The target is a HIRAN domain-containing protein: MDSIYFAITGLNNYYSSKILKPGMIVKLEKDYNNDYDDEAIAVTLPYLGKVGYVANSVGTVPRGCYSAGRLYDKFGSYAYAAVKFVGKDFAIAEFLEDDFIKITIKFKLKEKRRKKHKNKA

The starting antibody Fv, numbered sequentially along each chain: VH: EVQLVQSGAEVKKPGASVKVSCKASGYTFDNATIHWVRQAPGQGLEWIGGIHLLARPKYYRRKFQGRVTMTADTSTSTVYMELSSLRSEDTAVYYCARTEVDYTILEYWIAYWGQGTLVTVSS VL: DVQVTQSPSSLSASVGDRVTITCRSSQSTYDSGSFSTLSWYLHKPGKAPQLLIYDTSIRASGVPDRFSGSGSGTDFTLTISSLQPEDFATYYCLQHYNQLWTFGQGTKVEIK

This is the structural model for those sequences.
């Protein structure tokens, strides 16, 4: 099963790359009201809202990454991705299928509960 | 361990302003938020607004917009809430509260509370 | 603004009773039900609120097993399976939606 990677761009129009770290889960939302790109996919975080966009131009899509156009039909209204690399003004994330994200979140919750029980005095 | 220590009680006249401080101990600012919540005598808890500690956007409940300002000072690890044009119904205990955030599983909740600050507005 | 309504507003109960408190939000739809941000708090006079349940159903550290949370969408429930003397307090739900946080009006649990 091959991983799907994409670039997050436009970070400096919001809060810069400082708010992203490897391992963060981000939400992908289709931006139906974007006058400049019919395939616009916004990247969002809780509380902050939009923090960037999935790259969709020849000049911004890195080799080995999907453009927003290739990703657009892979999900319905929204999806999730894991941040893998954070650059100065961009980031790279891995697209998560619904079953994978559910398994990953479930595993992290089990580990968090185990740590709490283990740390009881 | 995160602790939130608030400034002391205040007595104000109607029309004045109050600025309540909330100092966090033992950490630098991060991807968490500080929220302000109040309880007037005989009333329930009421959310006022919040500020993101790293990115600094602020969101206020609509009834407080125009009267409330939240700021943060990185050098002192202190967040402030200023409420202006005070009325007698603003008499309440004001709490600051901090979220715990885990973006690796998209968990986000208010985990830590300050001790509360009584603000009394009377003529 | 989102409205959050708790039911009942108050109740009287005895030690050992099963208590159920509900919370209903006017914002009816989450596309992602697994990421609900509803939480429950206990509040006693003169003390800061205490977190009981976050993310609908996860007990906070040190919270006894008699507390449980459930629900989805717009309807959420806090259950105390066997009420103890220390549980007489006011309970609040708190919903996070679109950068806003909304408390329910509270449910006062009193000794019968």

All structures and binding effects described here are computed, not measured.

Round 1 makes heavy P57K, light S32G and light F35W, and the variant is predicted to bind neither better nor worse than the starting design, which stays the reference. Light F35 has no lasting contact, whereas the larger W35 lies against target K27, T44, L45, P46 and Y80. Heavy K57 adds hydrogen bonds to target Y15 and the L48 backbone. Losses may offset these gains: light G32 nearly leaves target Y78, and heavy G50, I51 and H52 lose contacts with target Y47.

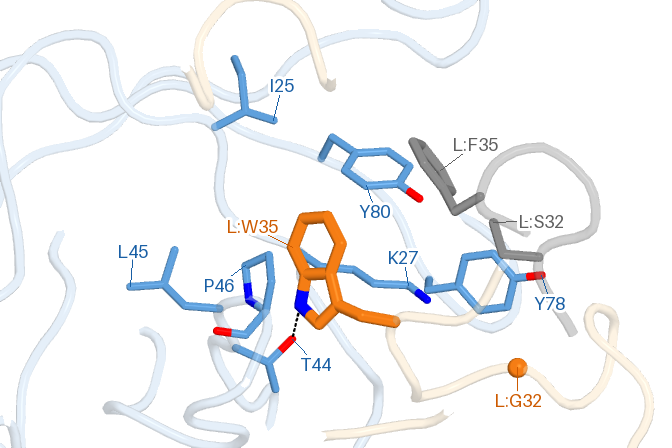
Light F35W and S32G near target K27, P46 and Y78, with the old binder overlaid on the new pose (old side chains gray, new ones orange, target residues blue). Only one of the repeated predictions is pictured each time, with dashes for its possible hydrogen bonds; the text counts only contacts that most of the models share.

In round 2, bearing heavy I105T, light S32G and light H96F, the antibody is predicted to bind more strongly, and it becomes the reference. Light F96 reaches target Y47, which the histidine did not, and light G32 trades packing on target Y78 for a backbone hydrogen bond to target K27. Heavy T105 largely gives up the isoleucine's contact with target K108 and L109. Aromatic packing and a more pliable loop may outweigh that loss.

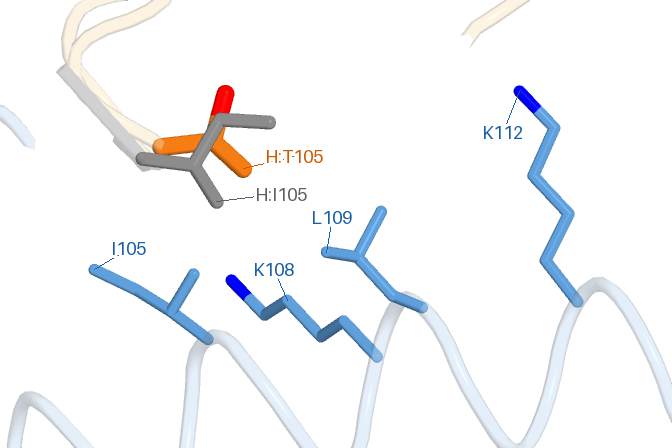
Heavy I105T beside target I105, K108, L109 and K112.

Following heavy G50Y, A55W and L106F in round 3, modelled binding is far weaker. Heavy Y50 packs against target Y47, heavy W55 extends beyond target Y15 to K18, I19 and L48, and heavy F106 adds target P46. However, the pose shifts, and heavy N31, H52 and L54 lose contacts. The combined bulk probably disturbs an already close fit.

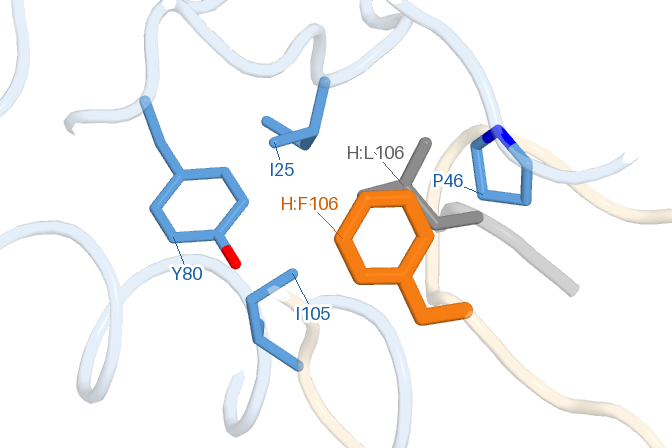
Heavy L106F among target I25, P46, Y80 and I105.

The round 4 variant, with heavy T33A, K58I and T105E, looks like a far worse binder than the reference in the prediction. It cannot be placed reliably on the target, so only the old contacts offer clues. Heavy T33 rests against target Y47, while heavy K58 and T105 only graze the target. Trimming that Y47 contact could matter, as could the more negative charge.

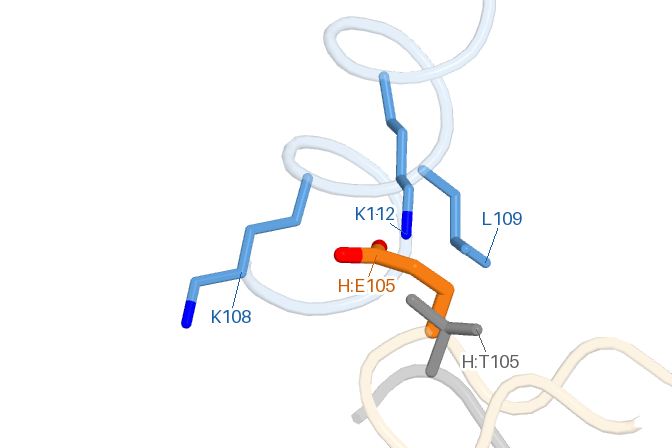
Heavy T105E with target K108, L109 and K112.

Carrying heavy N31F, light G33S and light F35W in round 5, the antibody is expected to bind less strongly. Heavy F31 exchanges a hydrogen bond to the target I19 backbone for packing on I19, K21 and M24. Light W35 adds hydrogen bonds to target T44 and L45, and the backbone bond to target K27 passes from light position 33 to S34. Heavy Y108 loses target Y47, but the contacts do not clearly explain the decline.

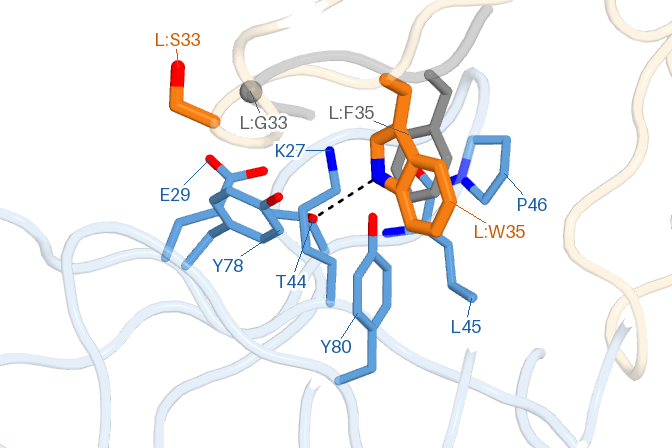
Light F35W and G33S near target K27, T44, L45 and P46.

After heavy H52W, A55I and P57W in round 6, predicted binding is much weaker, and no dependable pose emerges. In the reference, these residues fit against target Y15, Y47 and L48. Enlarging all three plausibly overcrowds this loop, echoing round 3.

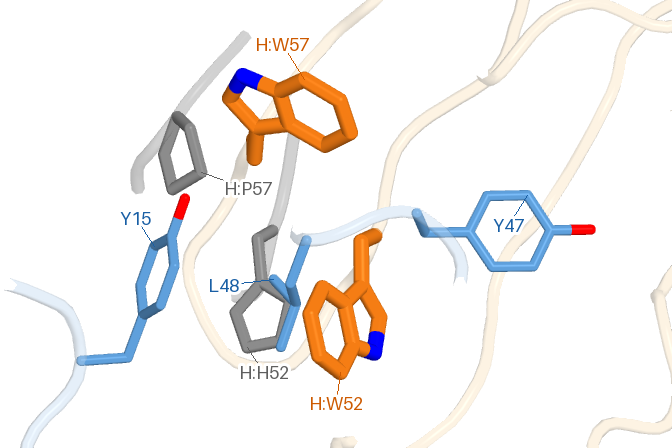
Heavy P57W and H52W with target Y15, Y47 and L48.

Round 7 combines heavy L106V with light G33E and R59Y, giving a far worse predicted binder. The shorter heavy V106 keeps target I25 but no longer reaches Y80, and light E33 loses the glycine's backbone bond to target K27. Light Y59 finds target R113 and H117, where the arginine had no stable partner, but this apparently cannot make up for the losses.

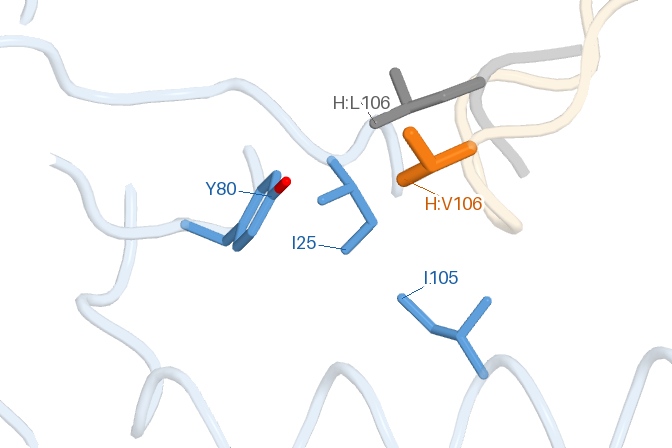
Heavy L106V beside target I25, Y80 and I105.

With light G32V, F35H and Q99D in round 8, the antibody is computed to bind far less strongly, and its placement is uncertain. In the reference, light G32 bonds to target K27, light F35 covers target K27 and T44 to P46, and light Q99 touches target Y47. Valine may restrict the backbone, while histidine and aspartate may be too polar for these packing roles.

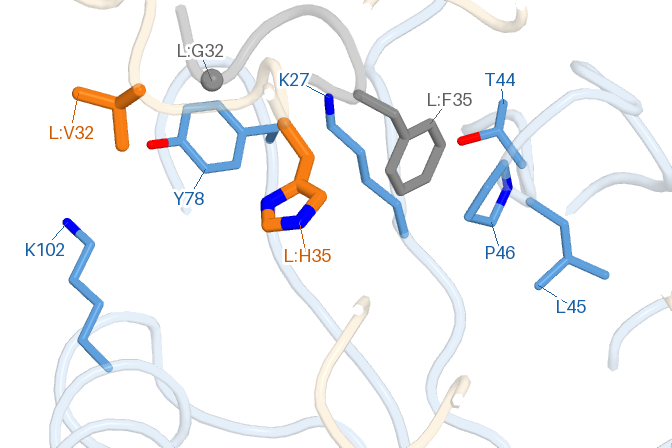
Light F35H and G32V, overlaid on the earlier design's pose, near target K27, T44, P46 and Y78.

Following heavy I34M, heavy P57K and light F35W in round 9, the antibody is predicted to bind about as strongly as before, so the reference stands. Heavy position 34 stays out of contact. Heavy K57 keeps the proline's packing but lacks its backbone bond to target Y47, and light W35 trades target T44 for Y80. Heavy L54 and A55 gain contacts while heavy H35 and Y108 lose target Y47, suggesting an even exchange.

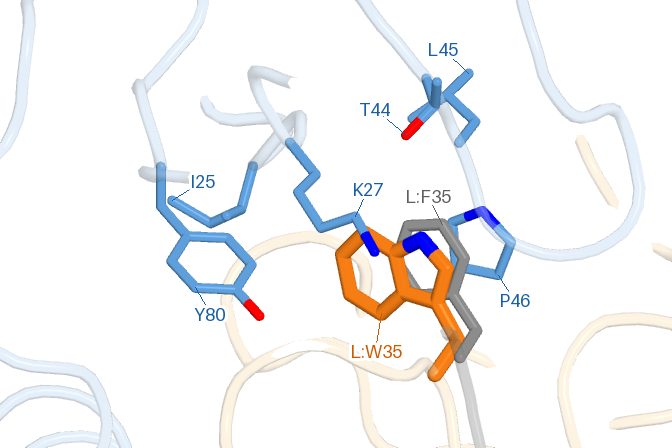
Light F35W among target K27, T44, L45, P46 and Y80.

The round 10 variant, heavy N31L, P57K and V101Y, looks like a better binder in the model and becomes the reference. Heavy L31 replaces a hydrogen bond with packing on target I19 and K21. Heavy Y101 reaches target P46, which valine did not. Heavy K57 this time retains the backbone bond to target Y47 and also packs against it. Added nonpolar contact may explain the gain, though no single substitution can be credited.

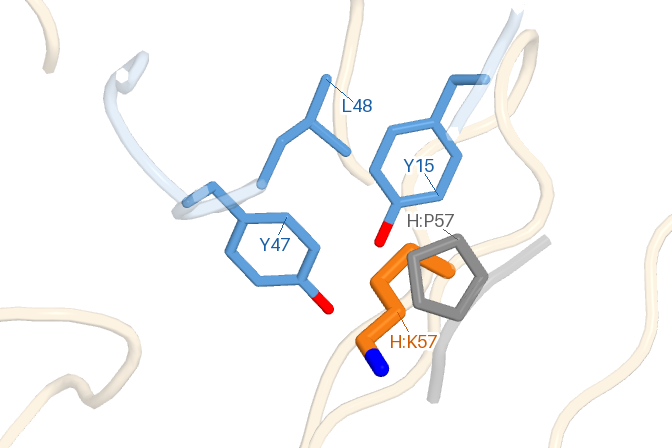
Heavy P57K beside target Y15, Y47 and L48.

Bearing heavy I34M, light G33S and light T37F in round 11, the antibody is predicted to bind far less strongly. Heavy M34 again stays clear of the target, light F37 merely brushes target P46, and light S33 loses the backbone bond to target K27. Although heavy K57 and Y59 gain hydrogen bonds, heavy T33 and H35 lose target Y47, and heavy L31 loses target K21. Side chains with little contact of their own may be displacing their neighbors.

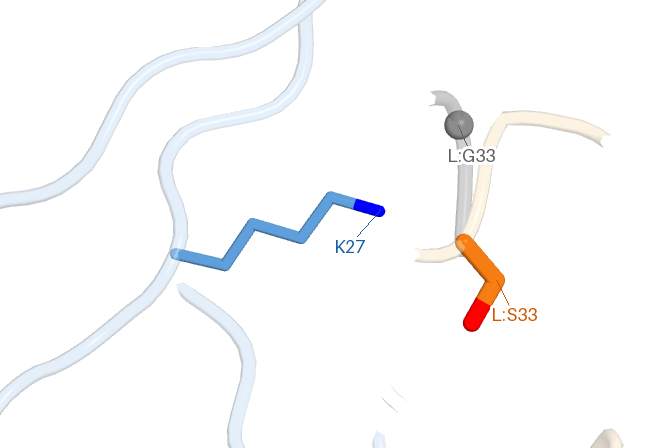
Light G33S next to target K27.

After heavy Y101N, light I58V and light S61E in round 12, computed binding is far weaker, with no trustworthy pose. Asparagine removes the heavy-chain ring that lies on target P46, and valine shortens the light-chain contact with target R113. Either could be costly. Light S61 only skims target K120, so the glutamate's role is unclear.

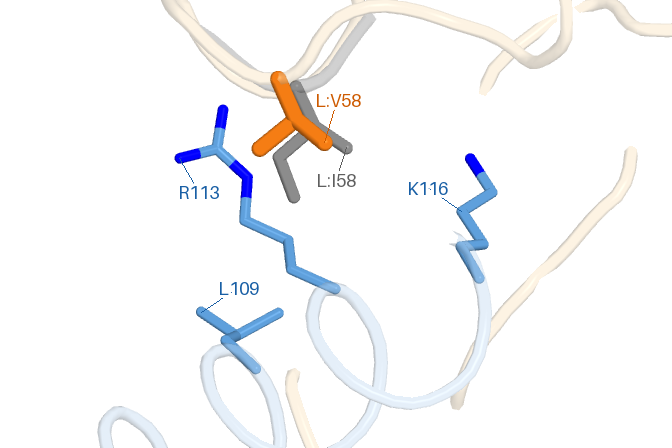
Light I58V, overlaid on the earlier design's pose, near target L109, R113 and K116.

Round 13 makes light G32L, D55F and F96V, and the variant is modelled as a far worse binder than the reference. Light L32 settles against target Y78 and Y80, and light F55 against target L109, where their predecessors made little or no contact. Light V96, however, loses the phenylalanine's packing on target P46 and Y47. That central contact may be worth more than additions at the edge.

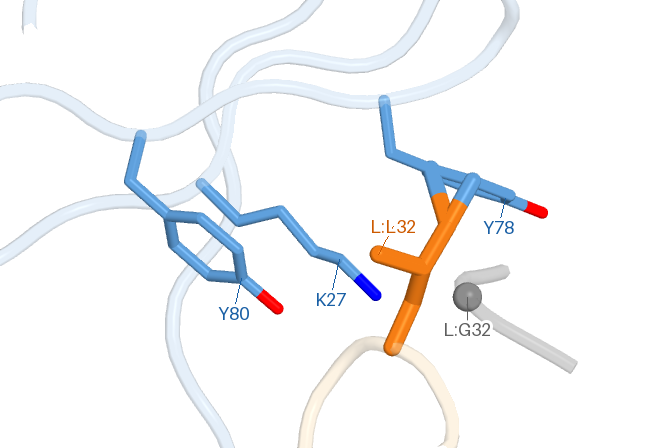
Light G32L with target K27, Y78 and Y80.

With heavy R56G, light G33S and light W101Y in round 14, the antibody is expected to bind more strongly and becomes the reference. Unlike the tryptophan, light Y101 engages target Y47, through both packing and a hydrogen bond. Light S33 gives up target K27 but now bonds to and packs against Y78, which it does not do in rounds 5 or 11. Heavy position 56 makes no stable contact either way, though glycine may relax its loop. Together, these changes seem to outweigh the loss of target Y47 contacts from heavy G50, I51 and H52.

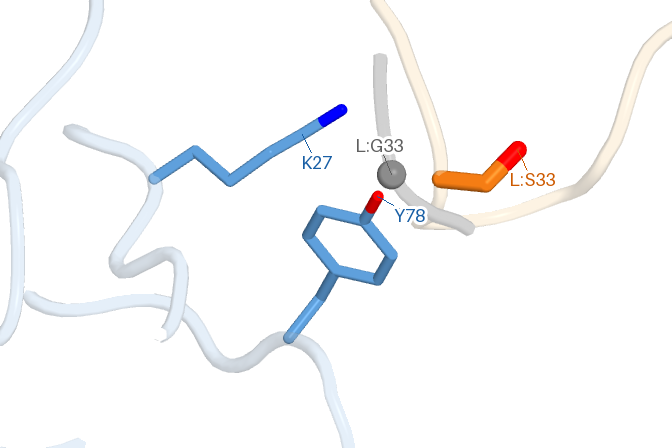
Light G33S beside target K27 and Y78.

Following heavy K57P, heavy E107T and light Y101W in round 15, predicted binding is far weaker. Light W101 lets go of target Y47, and heavy P57 swaps the lysine's bond to the target L48 backbone for a backbone bond to Y47. Heavy position 107 stays off the target. The pose shifts, and heavy L31 loses target I19 and K21. The result fits a useful role for heavy K57 and light Y101, although an indirect effect of heavy E107T remains possible.

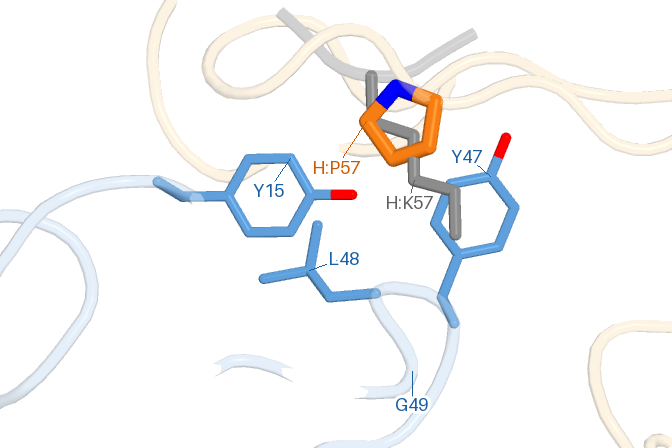
Heavy K57P with target Y15, Y47, L48 and G49.

The best design is the round 14 variant, predicted to bind far better than the start, with a confidently modelled interface. It carries heavy N31L, R56G, P57K, V101Y and I105T, and light S32G, G33S, H96F and W101Y.

Its sequence is: VH: EVQLVQSGAEVKKPGASVKVSCKASGYTFDLATIHWVRQAPGQGLEWIGGIHLLAGKKYYRRKFQGRVTMTADTSTSTVYMELSSLRSEDTAVYYCARTEYDYTTLEYWIAYWGQGTLVTVSS VL: DVQVTQSPSSLSASVGDRVTITCRSSQSTYDGSSFSTLSWYLHKPGKAPQLLIYDTSIRASGVPDRFSGSGSGTDFTLTISSLQPEDFATYYCLQFYNQLYTFGQGTKVEIK

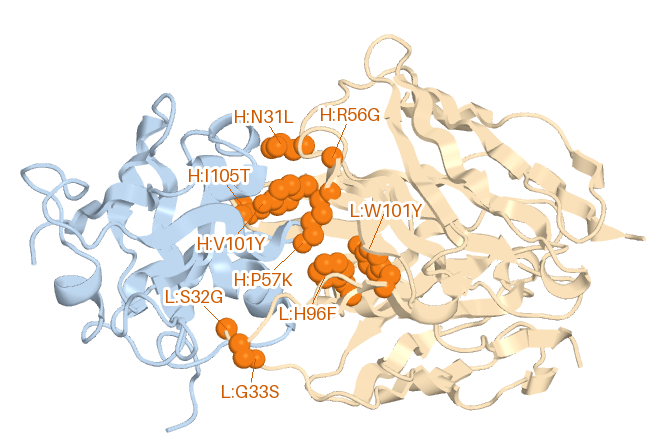
The whole final complex, with the target pale blue, the binder pale orange and side chains that differ from the start as orange spheres.

The predictions favor, above all, a binder that surrounds target P46 and Y47 with aromatic rings: heavy Y59, Y101 and Y108, and light F35, F96 and Y101, supported by heavy T33, heavy H35 and light Q99. Tyrosine suits heavy 59 and light 101, where it can both pack and hydrogen-bond. Alongside, heavy Y103 pairs backbones with target I25, and leucine at heavy 106 spans target I25, P46 and Y80.

Around this center, they favor leucines at heavy 31 and 54 against target I19, with heavy D30 forming a salt bridge to target K21. Target Y15 and L48 suit a small residue at heavy 55 and a flexible lysine at heavy 57. Small residues at light 32 to 34 let the backbone approach target K27 and Y78.

Because the substitutions come in groups, the cautions are inferences: avoid crowding heavy 50 to 57 with bulky side chains, enlarging light 32, or trading the rings on target P46 and Y47 for peripheral contacts. Tryptophan at light 35 can touch more of the target, yet no variant carrying it improves predicted binding.